Interface mutations in a nanobody against a carrier domain-containing protein

The target was a carrier domain-containing protein, possibly a single domain of it. Its site combined a largely hydrophobic helical surface with neighbouring loops.

Target sequence: MSTLSNAANDPIRDYIVQEFLAGEDAEDLTDDFDLIESTVVNSLGLVRLISWISDTYGIPVDDIPLEPAAYRTLADIRDFVGRAAPAVA

Starting nanobody (VHH): QVQLVESGGGLVQAGGSLRLSCAASGYTSRILVMGWYRQAPGKERELVAGIDWDGGETYYADSVKGRFTISRDNAKNTVYLQMNSLKPEDTAVYYCAAIEIGWTIKLYWGQGTQVTVSS

A model of the two together, with the target as the first chain:
């Protein structure tokens, strides 16, 4: 549970740091850092990331992008989540 | 096409164990990941455990770490889920999945096998 993120709330970045960088200093993890070419997110990692996104944002698996390029950077992930997540009225 | 056949589900008392099996057949040469998902009544399907093609890297959901073990027999194209110290909250339909990752991502699902853990 992400609580008390008063300065900035970045759930996607937080998940990447926690699950793929093991709490490593993420100062170099910029929005355009290539998660796939760097192997930070490998094949199993992509499956984990897709599942987490689907669960966290309520996006049905059938609506999740079916190409690895959609998960290449934090910016890419945020872009499709912003388009695909159910709207808040 | 890839076909997945699950087995090993059933009814077990809390604290007990079950071992699920999932045999893959067909064109499996492009499969990079296999895994187990589960879906309890009224809940979303969730990833429980995953394993890469070569069986070297594994992943477990926090709710099952230390209790469940995923493994693969590459010669039989079969993945296993050993479930120990079962709890009533583990009750769900368990689905085997095979994941092809290339230019596209394609998921293949088994039919599901019911696991019921009585208190």
């Amino acid at each position: 549970m992400s609580t008390l993120s008063n300065a900035a709330n970045d759930p996607i970045r937080d998940y990447i740091v926690q699950e793929f960088l093991a709490g490593e200093d993420a100062e170099d993890l910029t929005d355009d850092f290539d998660l796939i070419e760097s192997t930070v997110v490998n094949s199993l990692g992509l499956v984990r990331l897709i599942s987490w996104i689907s669960d966290t944002y309520g996006i049905p698996v059938d609506d999740i992008p079916l190409e690895p390029a959609a998960y290449r950077t934090l910016a890419d992930i945020r872009d499709f989540v912003g388009r695909a997540a159910p709207a808040v009225a | 096409q890839v076909q997945l056949v699950e087995s090993g589900g059933g009814l077990v008392q809390a604290g007990g164990s079950l071992r699920l099996s999932c045999a893959a057949s067909g064109y499996t040469s492009r499969i990079l990941v296999m895994g187990w998902y589960r879906q309890a009544p009224g809940k979303e399907r969730e990833l429980v455990a995953g394993i890469d093609w070569d069986g070297g890297e594994t992943y477990y959901a926090d709710s099952v770490k230390g209790r469940f073990t995923i493994s693969r027999d590459n010669a039989k194209n079969t993945v296993y889920l050993q479930m120990n110290s079962l709890k009533p909250e583990d009750t769900a339909v368990y689905y085997c999945a095979a994941i092809e990752i290339g230019w596209t991502i394609k998921l293949y699902w088994g039919q599901g096998t019911q696991v019921t853990v009585s208190s």

Residues were numbered sequentially along each chain, not by an antibody scheme. All structures and binding effects were computed rather than measured, and may be mistaken.

In the starting model, binder Val33 in CDR1 lay against target Ser43, Leu44 and Val47. In CDR2, Glu57 hydrogen-bonded to target Asn42, and Tyr59 covered target Leu44 and Arg48. In CDR3, Ile105 nestled among target Leu46, Leu66, Glu67 and Pro68, with a backbone-to-backbone hydrogen bond to Leu66. Each variant was made from, and compared with, the best design so far, termed the parent.

1. W53E in CDR2 and L107R in CDR3 together increased predicted affinity. Binder Leu107 had made no stable contact, whereas Arg107 hydrogen-bonded to the backbone of target Val61, formed a salt bridge with target Asp62 and lay against target Leu66. Binder position 53 stayed free of stable contacts. The long, cationic arginine was therefore the likelier cause, although it was not tested alone. This variant became the parent.

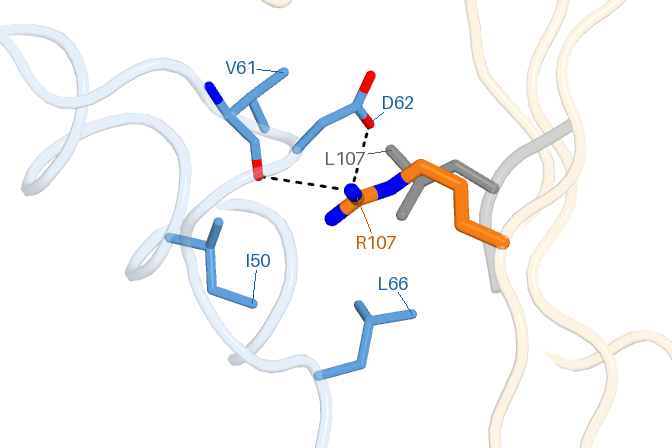
L107R with target Ile50, Val61, Asp62 and Leu66, showing the old side chain in gray, the new in orange and target residues in blue. Each close-up shows one of several predicted models, with close polar atoms joined by dashes; the description keeps to bonds found in a majority of the models.

2. W103P in CDR3 left predicted affinity about the same. Neither tryptophan nor proline engaged the target steadily, which suggested that the large ring was dispensable. The parent was kept.

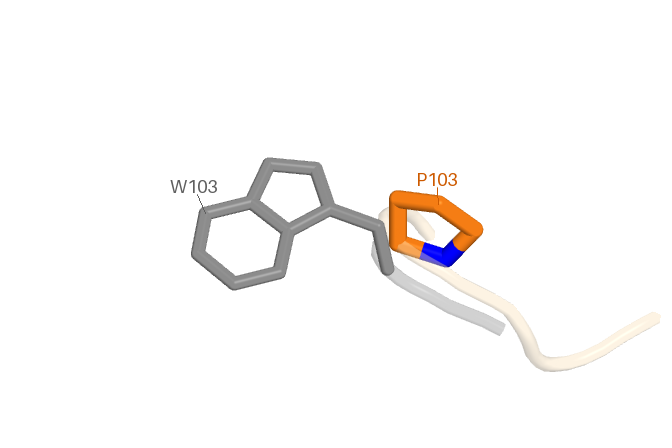
W103P, with no target residue near enough to draw.

3. With T58G and Y59H in CDR2, predicted affinity decreased sharply. Binder Thr58 had only grazed target Leu44, while Tyr59 had rested on both Leu44 and Arg48. The variant could not be placed reliably on the target, so its contacts were unknown. A smaller, more polar ring or a backbone loosened by glycine could have been responsible.

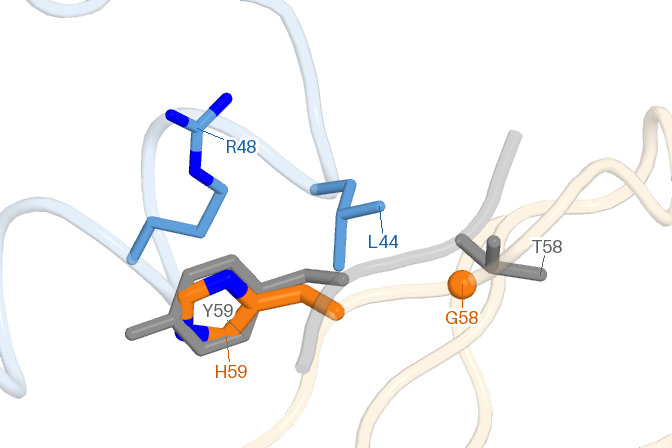
Y59H and T58G beside target Leu44 and Arg48.

4. D52F and E57Y in CDR2, with K106F in CDR3, caused a large decrease in predicted affinity. No dependable binding geometry emerged. Binder Glu57 had hydrogen-bonded to target Asn42, while binder Asp52 and Lys106 had brushed target Leu44 and Leu66, respectively. Exchanging these charged residues for aromatic ones may have removed the hydrogen bond or crowded the interface.

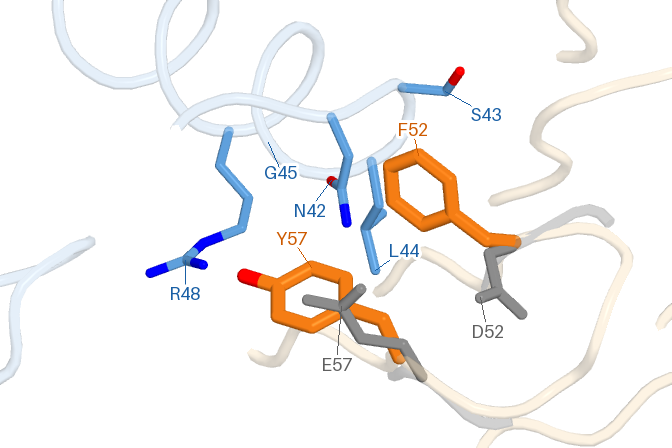
E57Y and D52F, overlaid on the parent's pose, near target Asn42, Ser43, Leu44 and Arg48.

5. Predicted affinity was essentially unchanged by D54S in CDR2. Neither side chain held a contact with the target, so the negative charge appeared to matter little. The mutation was not retained.

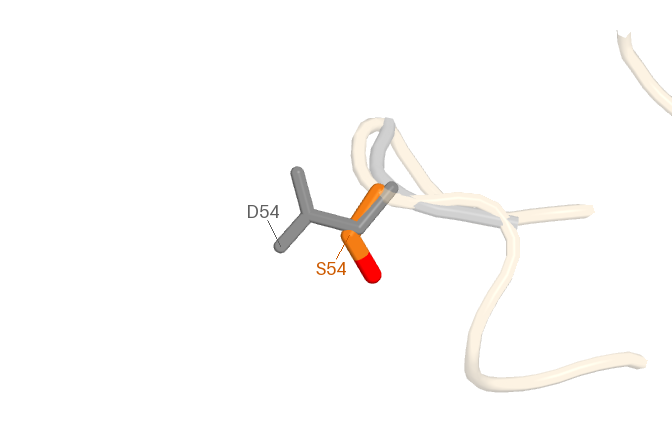
D54S, with no target residue within drawing range.

6. Combining D52Y and Y59V in CDR2 with I105M in CDR3 greatly decreased predicted affinity. The complex was too uncertain for contacts to be assigned. Valine probably lacked the reach of binder Tyr59 across target Leu44 and Arg48, and flexible methionine may have fitted target Leu66 and Pro68 less well than isoleucine. Added bulk at binder position 52 was another possible cause.

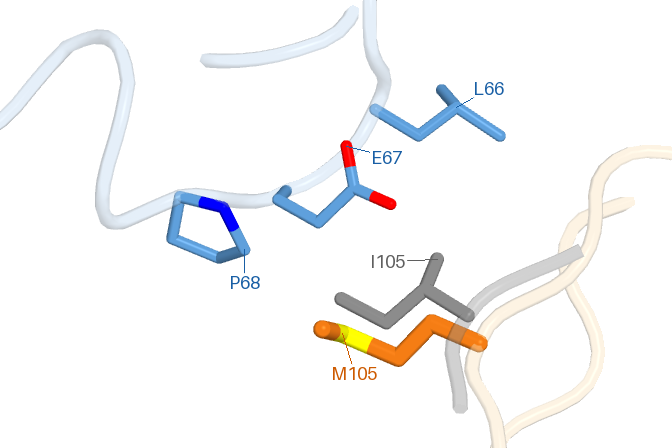
I105M, superimposed on the parent's pose, with target Leu66, Glu67 and Pro68.

7. L32I in CDR1, G50L in CDR2 and R107N in CDR3 decreased predicted affinity. Binder Leu50 gained packing against target Leu44, Val47 and Arg48, but the nanobody shifted and its Ile32 only skimmed target Ser43. The short, neutral Asn107 kept none of the arginine's interactions with target Val61, Asp62 and Leu66. The new packing on the helix apparently did not offset these changes.

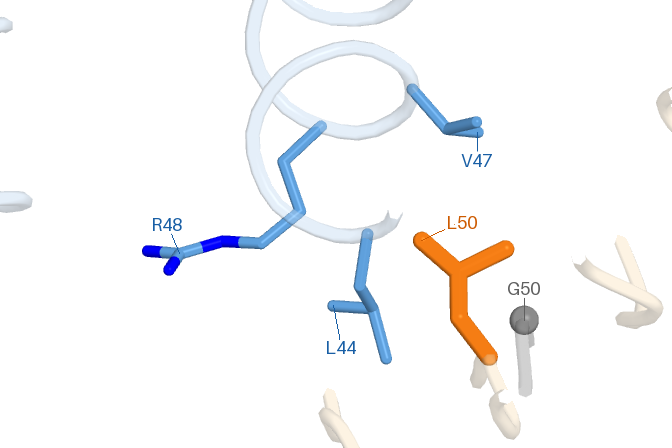
G50L with target Leu44, Val47 and Arg48.

8. For Y59F in CDR2 with K106R and R107N in CDR3, predicted affinity decreased steeply. The nanobody had no well-defined placement. Asparagine could not have reproduced the salt bridge from binder Arg107 to target Asp62, a plausible cost. Removal of the binder's Tyr59 hydroxyl and the swap at its position 106 could not be excluded as causes.

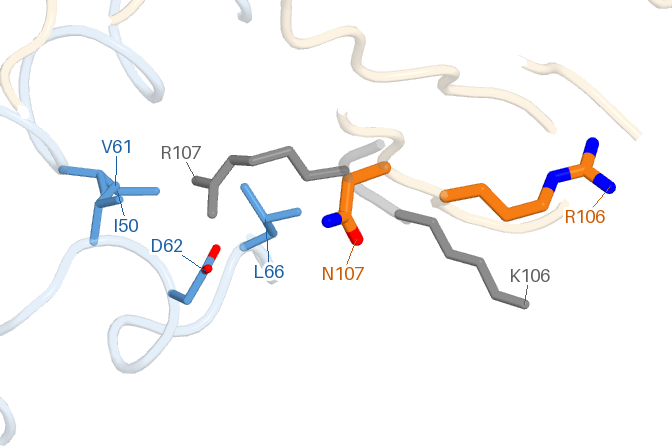
R107N and K106R, overlaid on the parent's pose, near target Ile50, Val61, Asp62 and Leu66.

9. I99T in CDR3 had little effect on predicted affinity. Binder Ile99 had contacted target Leu66, whereas the smaller threonine met target Val47. Binder Glu53 gained a hydrogen bond to target Ser43, and binder Ile101 settled against target Ser43 and Leu46, but binder Leu32, Leu47 and Tyr59 each lost packing. Gains and losses seemed to cancel, and the parent stood.

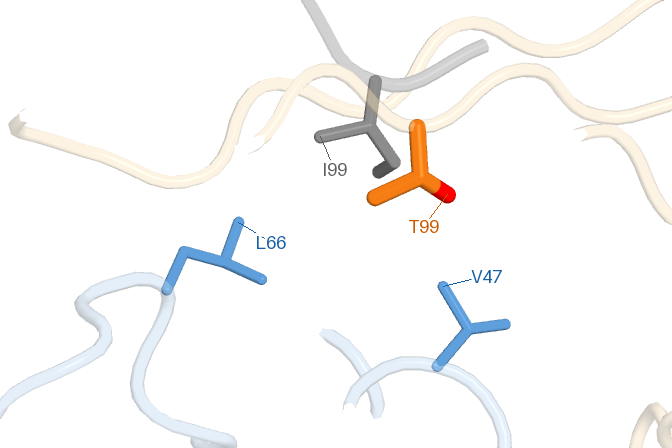
I99T with target Val47 and Leu66.

10. When L32F in CDR1 was combined with I99T and W103P in CDR3, predicted affinity increased. Binder Thr99 again met target Val47, with the same gains at binder Glu53 and Ile101, and binder Pro103 lightly touched target Pro68. However, binder Phe32 lost the leucine's contact with target Ser43, and binder Arg107 and Trp109 lost their polar interactions with target Asp62. As I99T and W103P had each been neutral alone, L32F or the combination was implicated, though the contacts did not show how. All three mutations were carried forward.

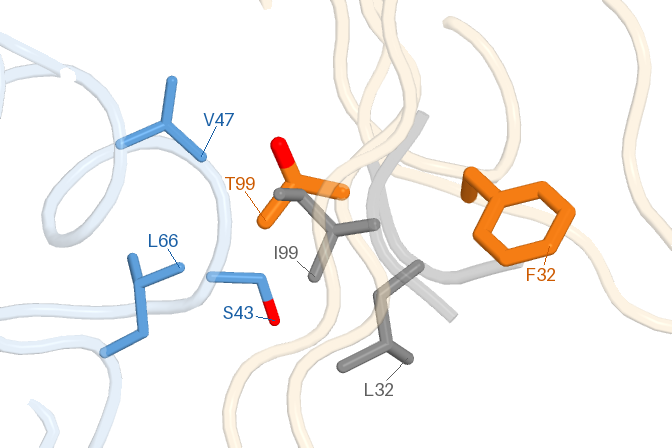
I99T and L32F with target Ser43, Val47 and Leu66.

11. The single CDR2 mutation Y59E strongly decreased predicted affinity. Binder Tyr59 had leaned on target Arg48; glutamate kept that contact, added a salt bridge to it and reached target Leu44. Elsewhere, binder Arg107 lost its hydrogen bond to the backbone of target Val61. The local contacts did not explain the decrease, but a charge pair, which is costly to strip of water, may have been a poor substitute for tyrosine's broad ring.

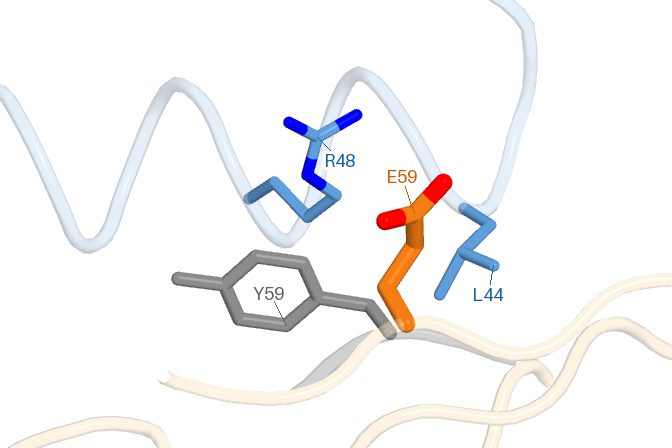
Y59E beside target Leu44 and Arg48.

12. T28S in CDR1, with P103D and T104V in CDR3, produced no appreciable change in predicted affinity. Binder position 28 had no stable contact, and positions 103 and 104 remained at the fringe of the target loop around Pro68. Such marginal contact probably explained the tolerance of altered charge and polarity. None of these mutations was kept.

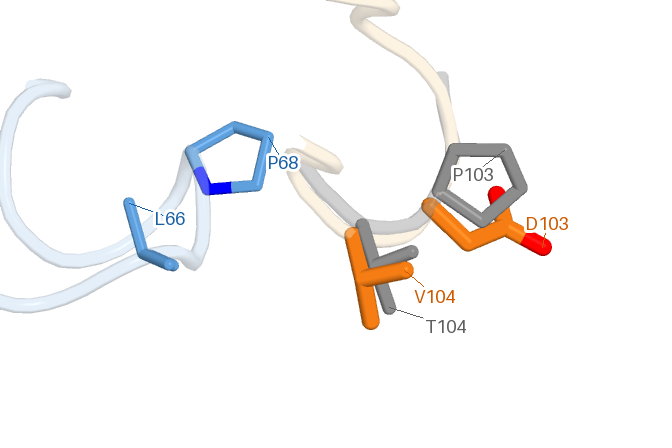
T104V and P103D near target Leu66 and Pro68.

13. I101Y and R107W, both in CDR3, led to a large decrease in predicted affinity. Binder Tyr101 lost the isoleucine's packing against target Ser43 and Leu46. Binder Trp107 lay on target Val47 and Leu66 but gave up the hydrogen bond to target Val61. Binder Thr99 and Ile105 also lost contacts, suggesting that one or both bulky rings disturbed the seating of the loop.

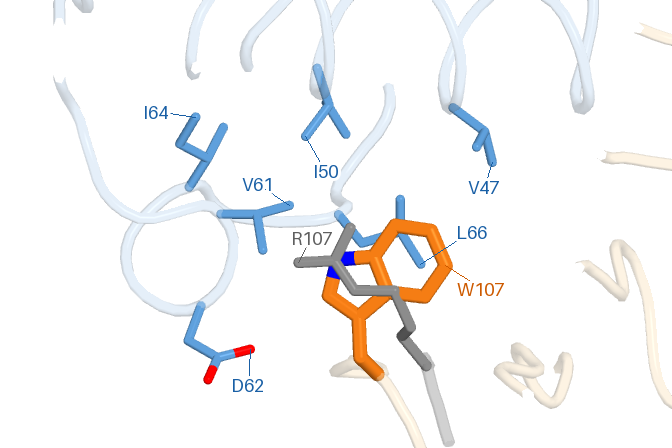
R107W among target Val47, Ile50, Val61, Asp62, Ile64 and Leu66.

14. After D52T in CDR2 and I105Q in CDR3, predicted affinity decreased. Binder Thr52 contacted target Leu44, as the aspartate had. Binder Gln105, however, lost target Leu46 and Pro68 and the backbone hydrogen bond with target Leu66. A polar amide probably suited this hydrophobic patch poorly, and renewed interactions of binder Arg107 and Trp109 with target Asp62 did not compensate.

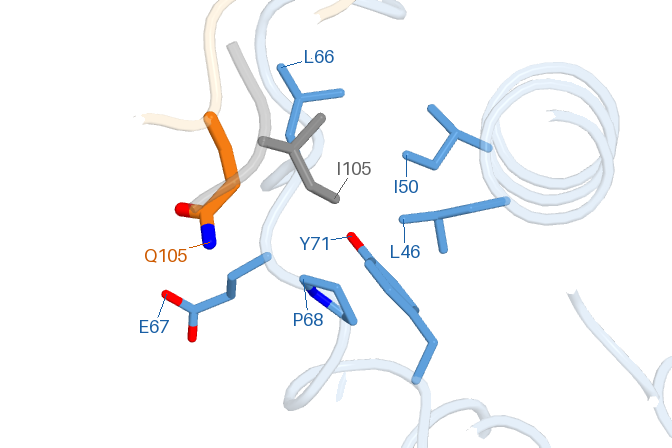
I105Q among target Leu46, Ile50, Leu66, Glu67, Pro68 and Tyr71.

15. S29I in CDR1 gave an increase in predicted affinity. Neither serine nor isoleucine made a stable contact with the target, so the interface offered no explanation; an indirect effect on CDR1 conformation was possible. This variant became the parent.

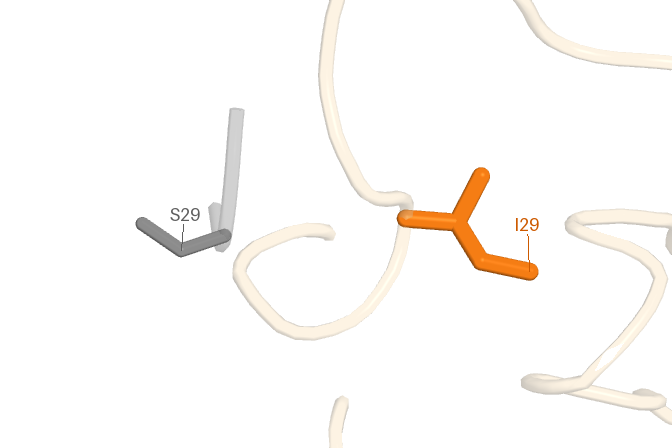
S29I, with the earlier binder overlaid on the variant's pose and no target residue near enough to draw.

16. With V33T in CDR1 and G102I and I105L in CDR3, predicted affinity decreased greatly. Binder Thr33 still met target Ser43, Leu44 and Val47, but brought a hydroxyl to a mostly nonpolar surface. Binder Leu105 kept the isoleucine's packing partners but lost the backbone hydrogen bond with target Leu66, and binder Ile102 lost the glycine's faint contact with target Pro68. Altered CDR3 geometry was a plausible cause, though no mutation was isolated.

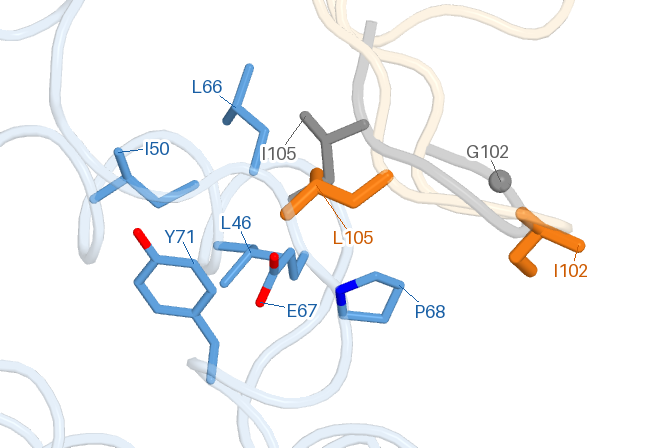
I105L and G102I with target Leu46, Ile50, Leu66, Glu67, Pro68 and Tyr71.

The best design was variant 15, carrying S29I, L32F, W53E, I99T, W103P and L107R. Its predicted affinity was far higher than that of the starting nanobody, and its interface was modelled with confidence.

Final sequence: QVQLVESGGGLVQAGGSLRLSCAASGYTIRIFVMGWYRQAPGKERELVAGIDEDGGETYYADSVKGRFTISRDNAKNTVYLQMNSLKPEDTAVYYCAATEIGPTIKRYWGQGTQVTVSS

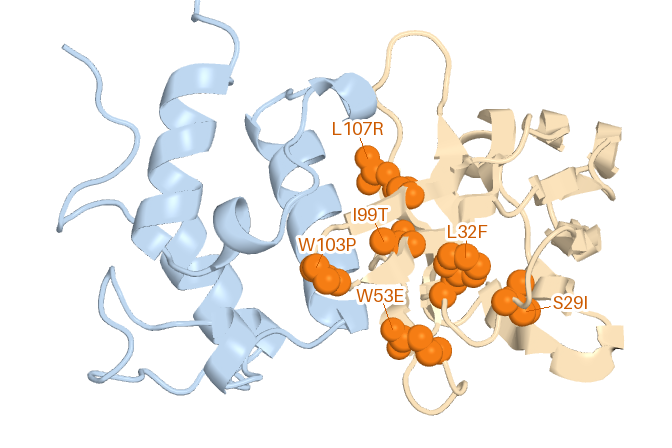
The final complex, with the target in pale blue, the binder in pale orange and side chains that differ from the start as orange spheres.

Overall, the predictions favored a binder that engaged both the helix and the adjoining loops. Around the helix, binder Val33 and Ile101 supplied compact aliphatic packing across target Ser43, Leu44, Leu46 and Val47, binder Tyr59 laid a ring against target Arg48, and binder Glu53 and Glu57 hydrogen-bonded to target Ser43 and Asn42, respectively. Further along, the favored binder residues were a branched, hydrophobic Ile105, backbone-paired with target Leu66, and a long hydrogen-bond donor, Arg107, reaching the backbone of target Val61; its salt bridge appeared dispensable. Binder positions 28, 54, 99, 103 and 104 tolerated the changes tried, and hydrophobic residues at 29 and 32 accompanied gains without stable contact. The predictions disfavored every variant that replaced binder Tyr59, Ile105 or Arg107, or placed aromatic rings at binder positions 52, 57 or 101, although among these only Y59E was tested alone.